User: The target is a DUF503 domain-containing protein: MNTEELDQRREGARLIMDRCRRLARKFDVALKSVEWKENLEDEHSVFTLVVNIESDSAEIQLAESELRAYCAGKTTQGTDAKLESALNKRY

The starting antibody Fv, numbered sequentially along each chain, is: VH: EVQLLESGGGLVQPGGSLRLSCAASGLTFSHYYMTWVRQAPGKGLEWVSGIEPLGGYIYYADSVKGRFTISRDNSKNTLYLQMNSLRAEDTAVYYCAKEDSLSGSFDYWGQGTLVTVSS VL: DIQMTQSPSSLSASVGDRVTITCRSSQGIRKTLAWYQQKPEKAPQSLIYAASNLQSGVPSRFSGSGSGTDFTLTISNLQPEDFATYYCQQTKSDSSTFGGGTKVEIK

This is the structural model for those sequences.
């Protein structure tokens, strides 16, 4: 894996976490934390985002290519839908 | 140090057009939601428009929908506001601002650029 | 849109006074509220984020409180540099909105 692809993964991961925080504010969800289960520098085809809400938690799985696509502004609607589902399931 | 610098303001007739720019430095521009806020002379602050880091989601105040277009060029660290069909009530100082990723508050503001719409 | 109603629209105070400015939202916003200070001919500056957290460099005589729909900015021991206009802002929705402002003037 080259440096450019790893940088895209890191940036996509950061943008996804920020999007989750923004959606939590919008939907009035008491988000405690959002974090990646795996080390983003490790070799994985799938990464797990852990969404911790005051009352519960949810995990969503995102393909490594999905993180890089998010950094490029592509397929973000699908990723955002997973984030919304994770935030909404908590009632 | 974070700096935001607006430009492109001036005098324009009703029905005219103007394009504002906001040059950003001292930050990784592509990480942040960016916003335009205006203030009519002697009046309060009015949120105008916002744009997500990658330009996918764009939001407008009802008062400017269909007339104003926000955009960004992350390769130039620059935010834009294209203003068309200008009206006298669009006369204001226009500020660009950076949204804080955690709180959603606007933690850095430019100095503003004056737009005057007058016959 | 979430409407922000700020009161009073203006007030007069003396150096050393304790002043209180209120902000009310048209619907619940939990703690997604910010406060700004604006001096004449200047851009606004962030004072408080998330209802009660002071921005870096803001003196401790400023404090924010509230949650839900009712929020308060308090300035203890008012100083000459605090005579300015103050705005609240809801940061919940994508279409953010400001209160109408409170001008704090010297008595």
């Amino acid at each position: 894996m080259n440096t450019e692809e790893l940088d895209q993964r890191r940036e996509g991961a950061r943008l996804i976490m920020d999007r989750c925080r923004r959606l939590a504010r919008k939907f009035d969800v008491a988000l405690k934390s959002v974090e990646w289960k795996e080390n983003l520098e490790d070799e994985h085809s799938v990464f797990t985002l852990v969404v911790n809400i005051e009352s519960d938690s949810a995990e969503i799985q995102l393909a490594e290519s999905e993180l890089r696509a998010y950094c490029a502004g592509k397929t973000t609607q699908g990723t955002d839908a997973k984030l919304e589902s994770a935030l909404n399931k908590r009632y | 140090e974070v700096q935001l610098l607006e430009s492109g303001g001036g005098l324009v007739q009703p029905g005219g057009s103007l394009r504002l720019s906001c040059a950003a430095s001292g930050l990784t521009f592509s990480h942040y939601y960016m916003t335009w806020v205006r203030q009519a002379p002697g009046k309060g602050l009015e949120w105008v428009s916002g744009i997500e880091p990658l330009g996918g989601y764009i939001y407008y105040a009802d008062s400017v929908k269909g007339r104003f277009t926000i955009s960004r060029d992350n390769s130039k660290n620059t935010l834009y506001l294209q203003m068309n069909s200008l009206r006298a009530e669009d006369t204001a100082v226009y500020y660009c601002a950076k949204e804080d990723s955690l709180s959603g508050s606007f933690d850095y503001w430019g100095q503003g650029t004056l737009v005057t719409v007058s016959s | 849109d979430i409407q922000m109603t700020q009161s009073p629209s203006s007030l007069s105070a003396s150096v050393g006074d304790r002043v209180t400015i209120t902000c009310r939202s048209s619907q619940g916003i939990r703690k997604t509220l910010a406060w700004y200070q604006q001096k004449p001919e200047k851009a606004p500056q962030s004072l408080i984020y998330a209802a009660s957290n002071l921005q870096s460099g803001v003196p401790s005589r400023f404090s924010g409180s509230g949650s839900g729909t009712d929020f308060t900015l308090t300035i203890s021991n008012l100083q000459p540099e605090d005579f300015a206009t103050y705005y609240c802002q809801q940061t919940k929705s994508d279409s953010s909105t400001f209160g109408g402002g409170t001008k704090v003037e010297i008595k």

Advisor: All structures and effects discussed here are computed predictions rather than measurements, and real binding may differ.

User: Consider VL Lys92 to Trp. The lysine hydrogen-bonds to the backbone of target Lys26 and rests against target Asp28. Does the change raise, lower or preserve binding?

Advisor: It lowers predicted binding, so the starting design remains the parent. The variant has no reliable pose to inspect, but a flexible, positive side chain plausibly suits the acidic target Asp28 better than a bulky ring.

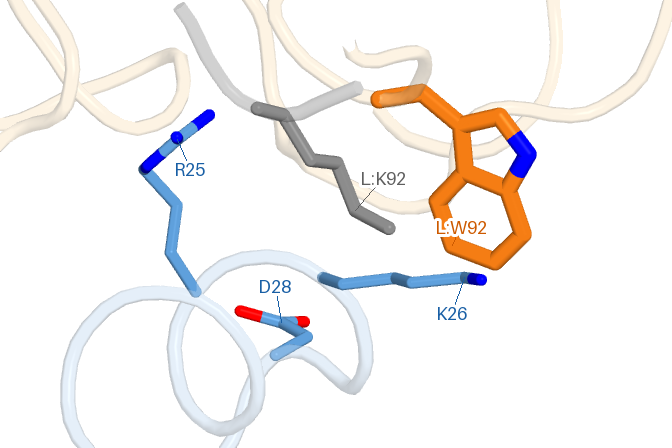
VL Lys92 (gray) to Trp (orange), with target Arg25, Lys26 and Asp28 in blue. In every panel, a dashed line is a polar contact in that particular model; some don't hold up in repeat predictions, and the text doesn't count them.

User: VH His31 lies against target Glu11 and Arg14 and hydrogen-bonds to both. Verdict on His31 to Asp?

Advisor: Detrimental, by the prediction. The new contacts are uncertain, though a negative charge here may be repelled by target Glu11.

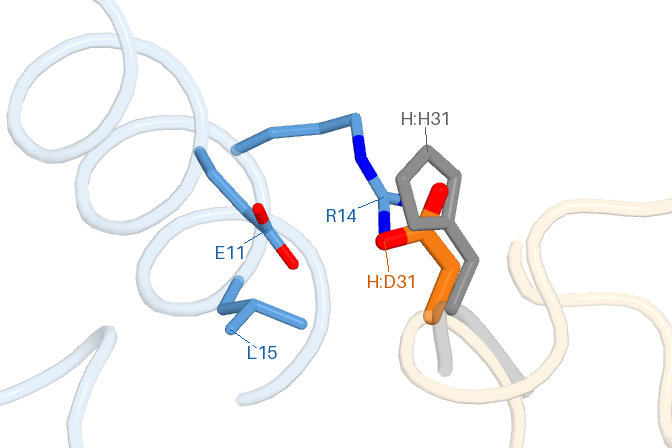
VH His31 to Asp, with target Glu11, Arg14 and Leu15.

User: Suppose VH His31 to Leu, VH Ser103 to Tyr and VL Lys92 to Asn are introduced together. The histidine and lysine have the contacts just described, and the serine grazes target Arg25. What happens to binding?

Advisor: It is expected to weaken, and the antibody cannot be placed with confidence. Leucine cannot reproduce the histidine's hydrogen bonds and asparagine lacks the lysine's charge, but no single change can be blamed.

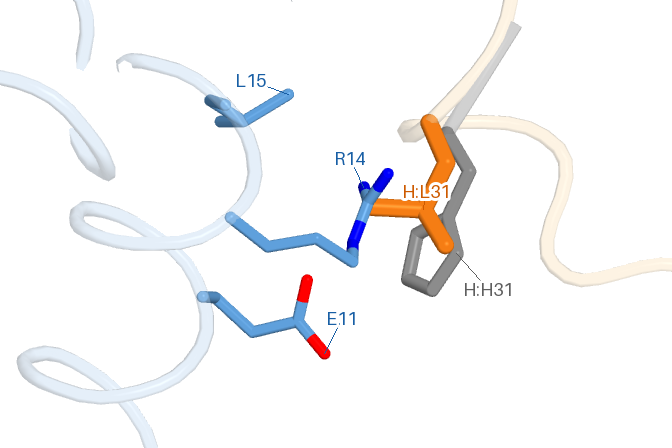
VH His31 to Leu, laid onto the parent's pose, with target Glu11, Arg14 and Leu15.

User: VH Tyr33 hydrogen-bonds to target Arg19 and leans on target Arg22. Is Tyr33 to Leu something I'd regret ordering?

Advisor: Not really; predicted binding is about the same, and the parent keeps its tyrosine. Leucine only brushes target Arg22, but VH Glu52 gains a salt bridge to that arginine, and VH Ser101 gains a backbone hydrogen bond to target Arg25. These may offset the lost contacts.

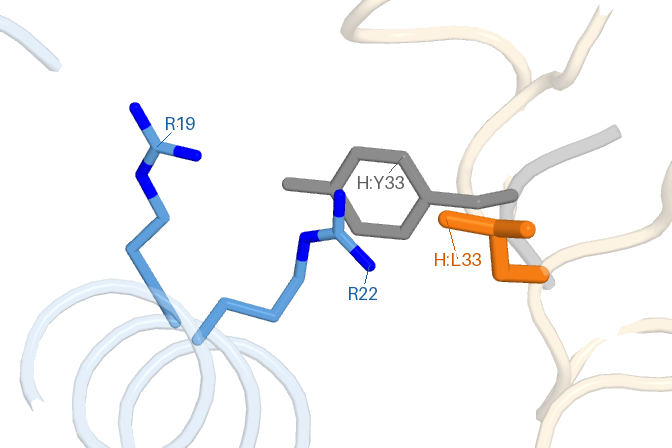
VH Tyr33 to Leu, with target Arg19 and Arg22.

User: In VH, Ser101 sits against target Asp18, while Ser103 and Gly104 just reach target Arg25. Does combining Ser101 to Tyr, Ser103 to Trp and Gly104 to Trp make a weaker binder?

Advisor: Yes, weaker in the prediction, with no dependable pose. Three large aromatic side chains may crowd this part of CDR-H3, the third binding loop of VH.

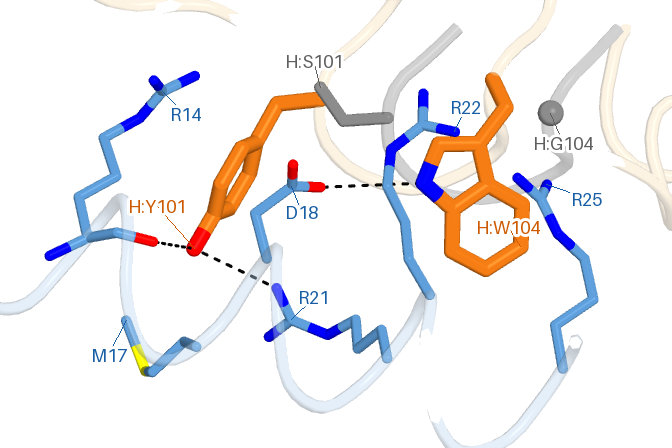
VH Ser101 to Tyr and Gly104 to Trp, with target residues including Asp18, Arg21, Arg22 and Arg25.

User: Consider VH Tyr59 to Asp, where the tyrosine lightly touches target Arg19 and Arg22. Does binding rise, fall or hold?

Advisor: It is predicted to fall. An acid near two arginines sounds attractive, yet the pose becomes uncertain, and the tyrosine's faint contacts do not explain why.

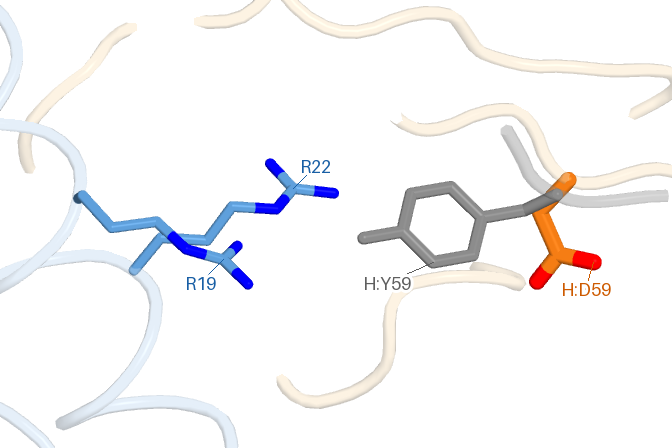
VH Tyr59 to Asp, with target Arg19 and Arg22.

User: Verdict on VH Tyr33 to Asp, VH Gly104 to Glu and VL Thr32 to Ile together? The tyrosine contacts target Arg19 and Arg22, the glycine skims target Arg25, and the threonine lies against that same arginine.

Advisor: Detrimental to predicted binding. No trustworthy pose emerges, and the effects cannot be separated. It suggests that adding acids near this arginine-rich helix is not enough in itself.

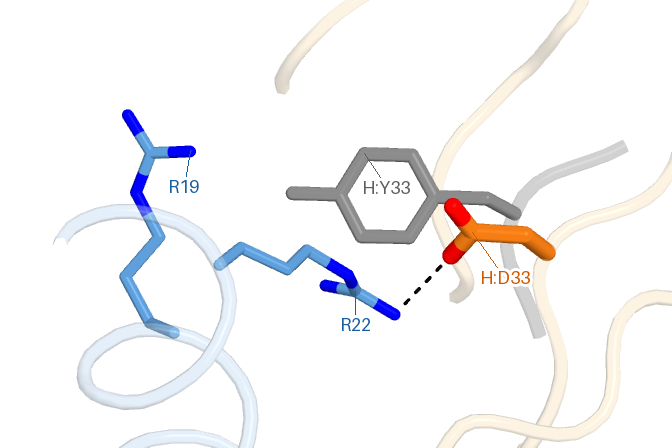
VH Tyr33 to Asp, with target Arg19 and Arg22.

User: Suppose VL Thr32 to Val is paired with VL Asp94 to Glu. The threonine contacts target Arg25, and the aspartate forms salt bridges with target Arg22 and Lys26. What happens?

Advisor: Binding is expected to weaken, and the new contacts are unresolved. Both changes look conservative, but valine removes a hydroxyl and glutamate moves the charge farther out. Either might disturb a closely fitted polar patch.

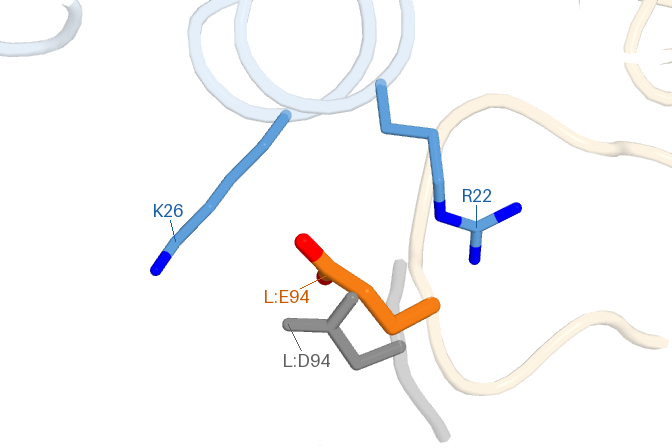
VL Asp94 to Glu, with target Arg22 and Lys26.

User: Would I regret ordering VH His31 to Phe, VH Ser101 to Glu and VL Lys92 to Ser together? On the target, the histidine meets Glu11 and Arg14, the serine Asp18, and the lysine Lys26 and Asp28.

Advisor: Probably; predicted binding gets worse, with no settled pose. Possible causes include placing an acid beside target Asp18 and losing the polar contacts of the histidine or lysine.

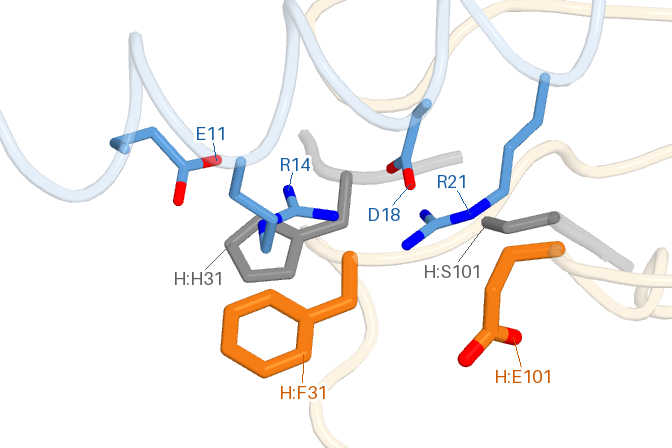
VH His31 to Phe and Ser101 to Glu, with target Glu11, Arg14, Asp18 and Arg21.

User: Does VH His31 to Arg alone, replacing the residue hydrogen-bonded to target Glu11 and Arg14, make a weaker binder?

Advisor: No, a stronger one is predicted, and this variant becomes the parent. The arginine lies against target Arg14 despite their like charges, and VH Ser101 gains a backbone hydrogen bond to target Arg25. The long side chain may help seat the antibody, with the nearby target Glu11 tempering the repulsion, but the contacts only partly explain the gain.

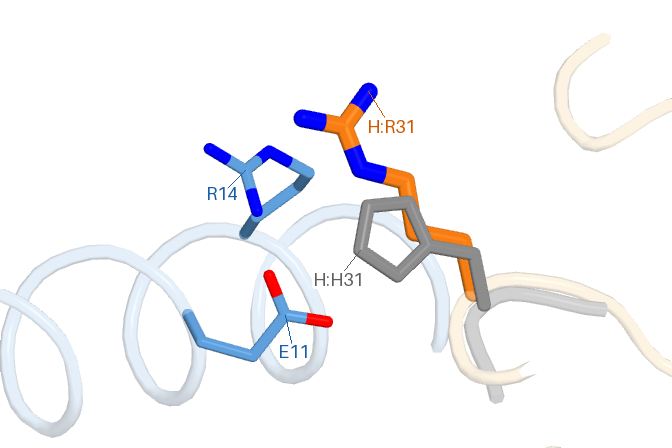
VH His31 to Arg, with target Glu11 and Arg14.

User: Consider VH Gly104 to Lys, at a position that hardly reaches target Arg25. Does it raise, lower or preserve binding?

Advisor: It lowers predicted binding sharply and leaves no credible pose. Repulsion from target Arg25 is possible. However, the variants containing Trp or Glu here also fare worse, so the loop may need glycine's small size or backbone freedom.

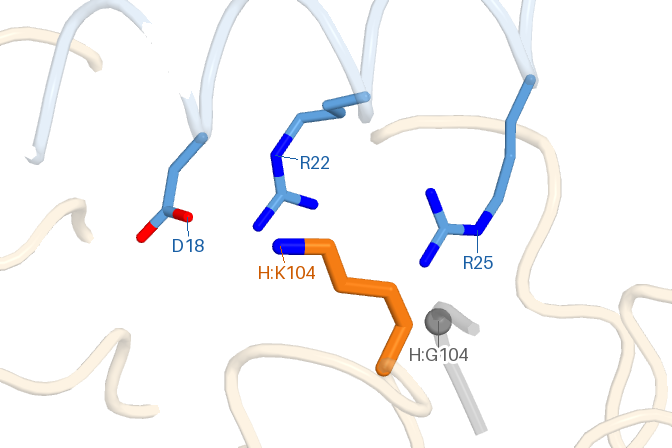
VH Gly104 to Lys, with target Asp18, Arg22 and Arg25.

User: Verdict on VH Arg31 to Asn with VH Leu102 to Val? The arginine rests on target Arg14, while the leucine rests on target Arg21 and makes a backbone hydrogen bond to target Arg25.

Advisor: Strongly detrimental in the prediction, with the interface left uncertain. Giving up the favorable arginine probably costs something, and the shorter, branched valine may fit less well against target Arg21.

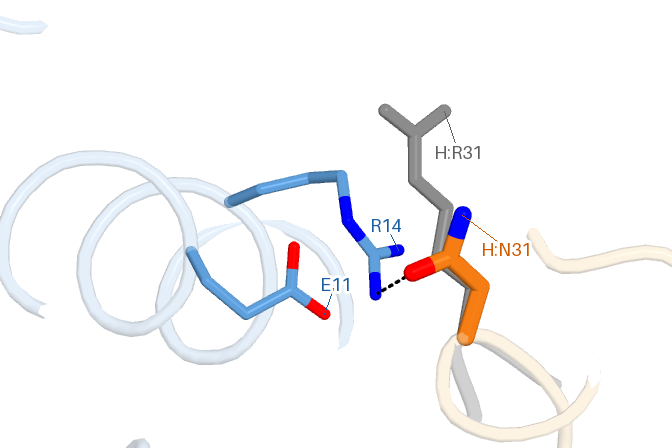
VH Arg31 to Asn, with target Glu11 and Arg14.

User: Suppose VH Tyr57 to Arg and VL Thr32 to Asn are introduced. The tyrosine lies against target Arg19 and hydrogen-bonds to target Asp80, and the threonine contacts target Arg25. What happens to binding?

Advisor: It is predicted to improve greatly, and both changes pass into the parent. VH Arg57 forms a salt bridge with target Asp80 and stays against target Arg19 despite the like charge. VL Asn32 keeps the contact with target Arg25, and VL Lys92 gains a salt bridge with target Asp28. Turning a hydrogen bond into a charge pair is a plausible reason, though neither change is tested alone.

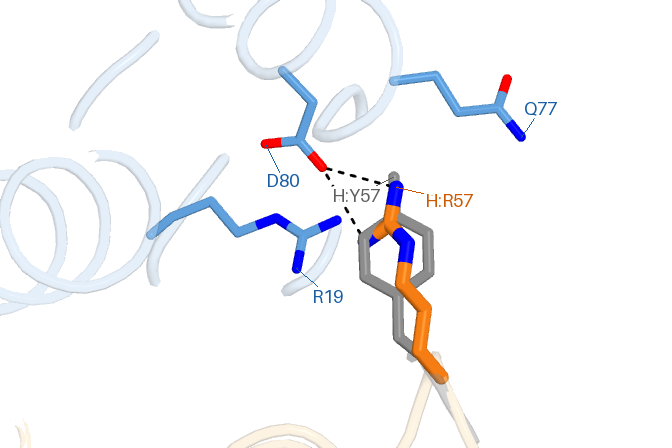
VH Tyr57 to Arg, with target Arg19, Gln77 and Asp80.

User: In this parent's VH, Arg31 has a salt bridge with target Glu11 and touches target Arg14, Leu54 sits on target Leu15, and Ser103 grazes target Arg25. Would I regret ordering Arg31 to Thr, Leu54 to Trp and Ser103 to Thr together?

Advisor: Probably; modelled binding gets worse. VH Thr31 touches target Glu11 and hydrogen-bonds to target Arg14, VH Trp54 lies on target Cys71 and hydrogen-bonds to its backbone, and VH Thr103 stays peripheral. At target Arg19, a salt bridge from VH Glu52 appears while the hydrogen bond from VH Tyr33 disappears. The new bonds may not repay losing the charge pair at target Glu11 and the nonpolar contact at target Leu15.

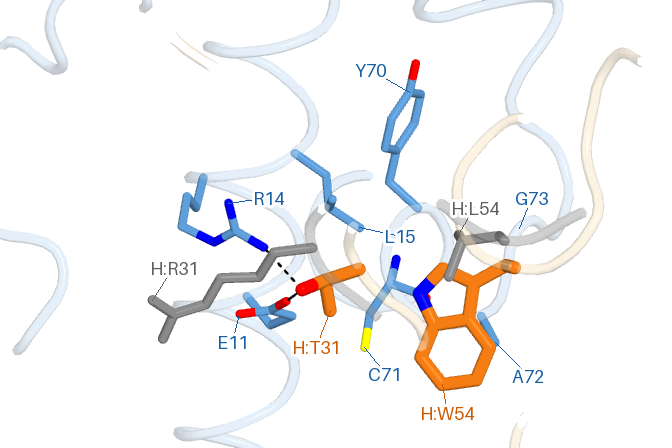
VH Arg31 to Thr and Leu54 to Trp, with target residues including Glu11, Arg14, Leu15 and Cys71.

User: Does combining VH Leu54 to Met, Glu99 to Asp and Leu102 to Glu make a weaker binder? On the target, the first position touches Leu15, the second forms salt bridges with Arg22 and Arg25, and the third touches Arg21 and makes a backbone hydrogen bond to Arg25.

Advisor: No, a stronger one by the prediction, so this becomes the parent. VH Met54 only brushes target Leu15, Cys71 and Gly73, VH Asp99 keeps just the bridge to target Arg22, and VH Glu102 lies against target Arg21. VH Ser101 now touches and hydrogen-bonds to target Arg22, and VL Asn32 bonds to the backbone of target Arg25.

Hydrogen bonds from VH Tyr33 to target Arg19 and VH Ser101 to target Asp18 are lost, as is the bridge from VL Asp94 to target Lys26. The extra negative charge and rearranged bonds may suit the basic helix, but the credit cannot be divided.

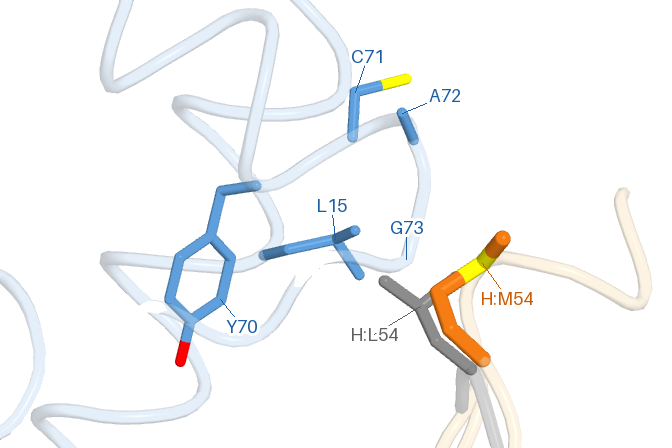
VH Leu54 to Met, with target residues including Leu15, Cys71 and Gly73.

User: Consider VH Tyr33 to Val, with the tyrosine now resting on target Arg22. Does binding rise, fall or hold?

Advisor: Predicted binding falls. Valine still contacts target Arg22, but VH Asp99 and Ser101 lose their hold on it. Bonds return from VH Ser101 to target Asp18, VH Glu102 to target Arg25 and VL Asp94 to target Lys26, apparently without compensating. Since leucine is tolerated in the starting design, what matters may be the network around target Arg22 more than the ring itself.

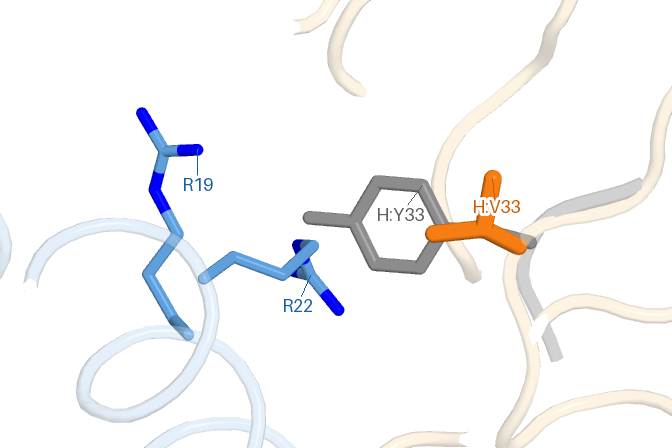
VH Tyr33 to Val, with target Arg19 and Arg22.

User: Verdict on that same VH Tyr33 to Val, beside target Arg22, plus VL Ser93 to Asp? The serine has no consistent target contact.

Advisor: Detrimental to predicted binding, so the parent stands. VL Asp93 makes no lasting contact either. Valine touches target Arg22, and VH Asp99 and Ser101 again let go of it. That loss seems to outweigh new salt bridges from VH Glu52 to target Arg22 and VH Glu102 to target Arg21, and a hydrogen bond from VH Ser101 to target Asp18.

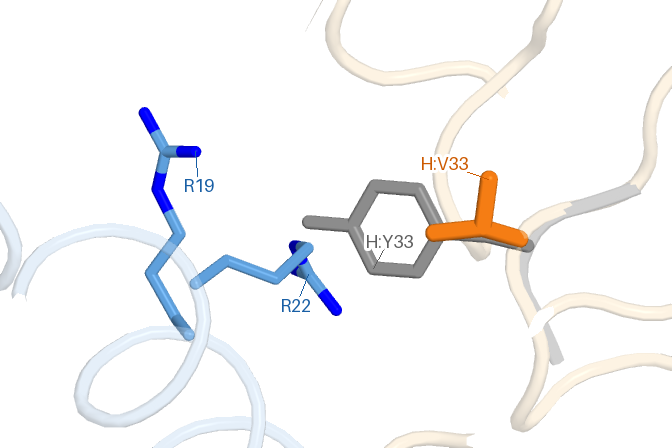
VH Tyr33 to Val in the paired variant, with target Arg19 and Arg22.

User: Which design comes out best?

Advisor: The current parent, which is predicted to bind far better than the start and has a confidently modelled interface. It carries VH His31 to Arg, Leu54 to Met, Tyr57 to Arg, Glu99 to Asp and Leu102 to Glu, plus VL Thr32 to Asn.

Its sequence is: VH: EVQLLESGGGLVQPGGSLRLSCAASGLTFSRYYMTWVRQAPGKGLEWVSGIEPMGGRIYYADSVKGRFTISRDNSKNTLYLQMNSLRAEDTAVYYCAKDDSESGSFDYWGQGTLVTVSS VL: DIQMTQSPSSLSASVGDRVTITCRSSQGIRKNLAWYQQKPEKAPQSLIYAASNLQSGVPSRFSGSGSGTDFTLTISNLQPEDFATYYCQQTKSDSSTFGGGTKVEIK

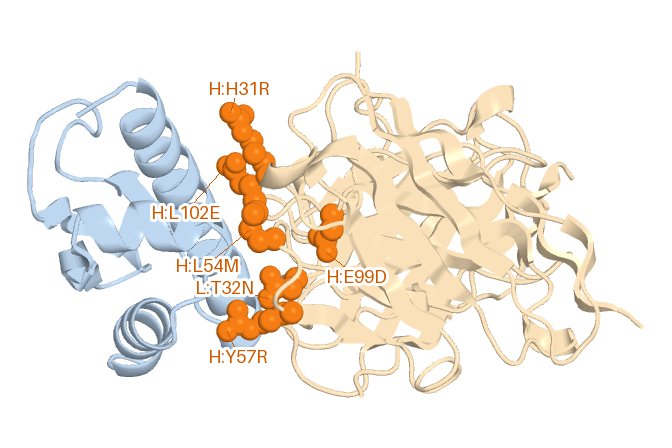
The final complex, with the target pale blue, the binder pale orange and the side chains that differ from the start as orange spheres.

User: What does this target want from a binder?

Advisor: The predictions favor positive side chains reaching the acids around the target's basic helix: VH Arg31 to target Glu11, VH Arg57 to target Asp80 and VL Lys92 to target Asp28, which VL Arg30 also touches.

Along the helix, they favor acidic and polar partners. VH Asp99, VH Ser101 and VL Asp94 hold target Arg22, with VH Tyr33 alongside. VH Glu102 meets target Arg21, while VL Asn32, VL Thr91 and VH Ser101 hydrogen-bond to target Arg25. VH Pro53 supplies a nonpolar contact with target Leu15. Of the retained changes, only VH Arg31 is supported in isolation.

They disfavor Asp at VH 31 or 59, Val at VH 33, Trp at VL 92 and large replacements for VH Gly104. Charge appears to help where the geometry lets it pair, and extra contacts seem a poor trade for disrupting the network around target Arg22.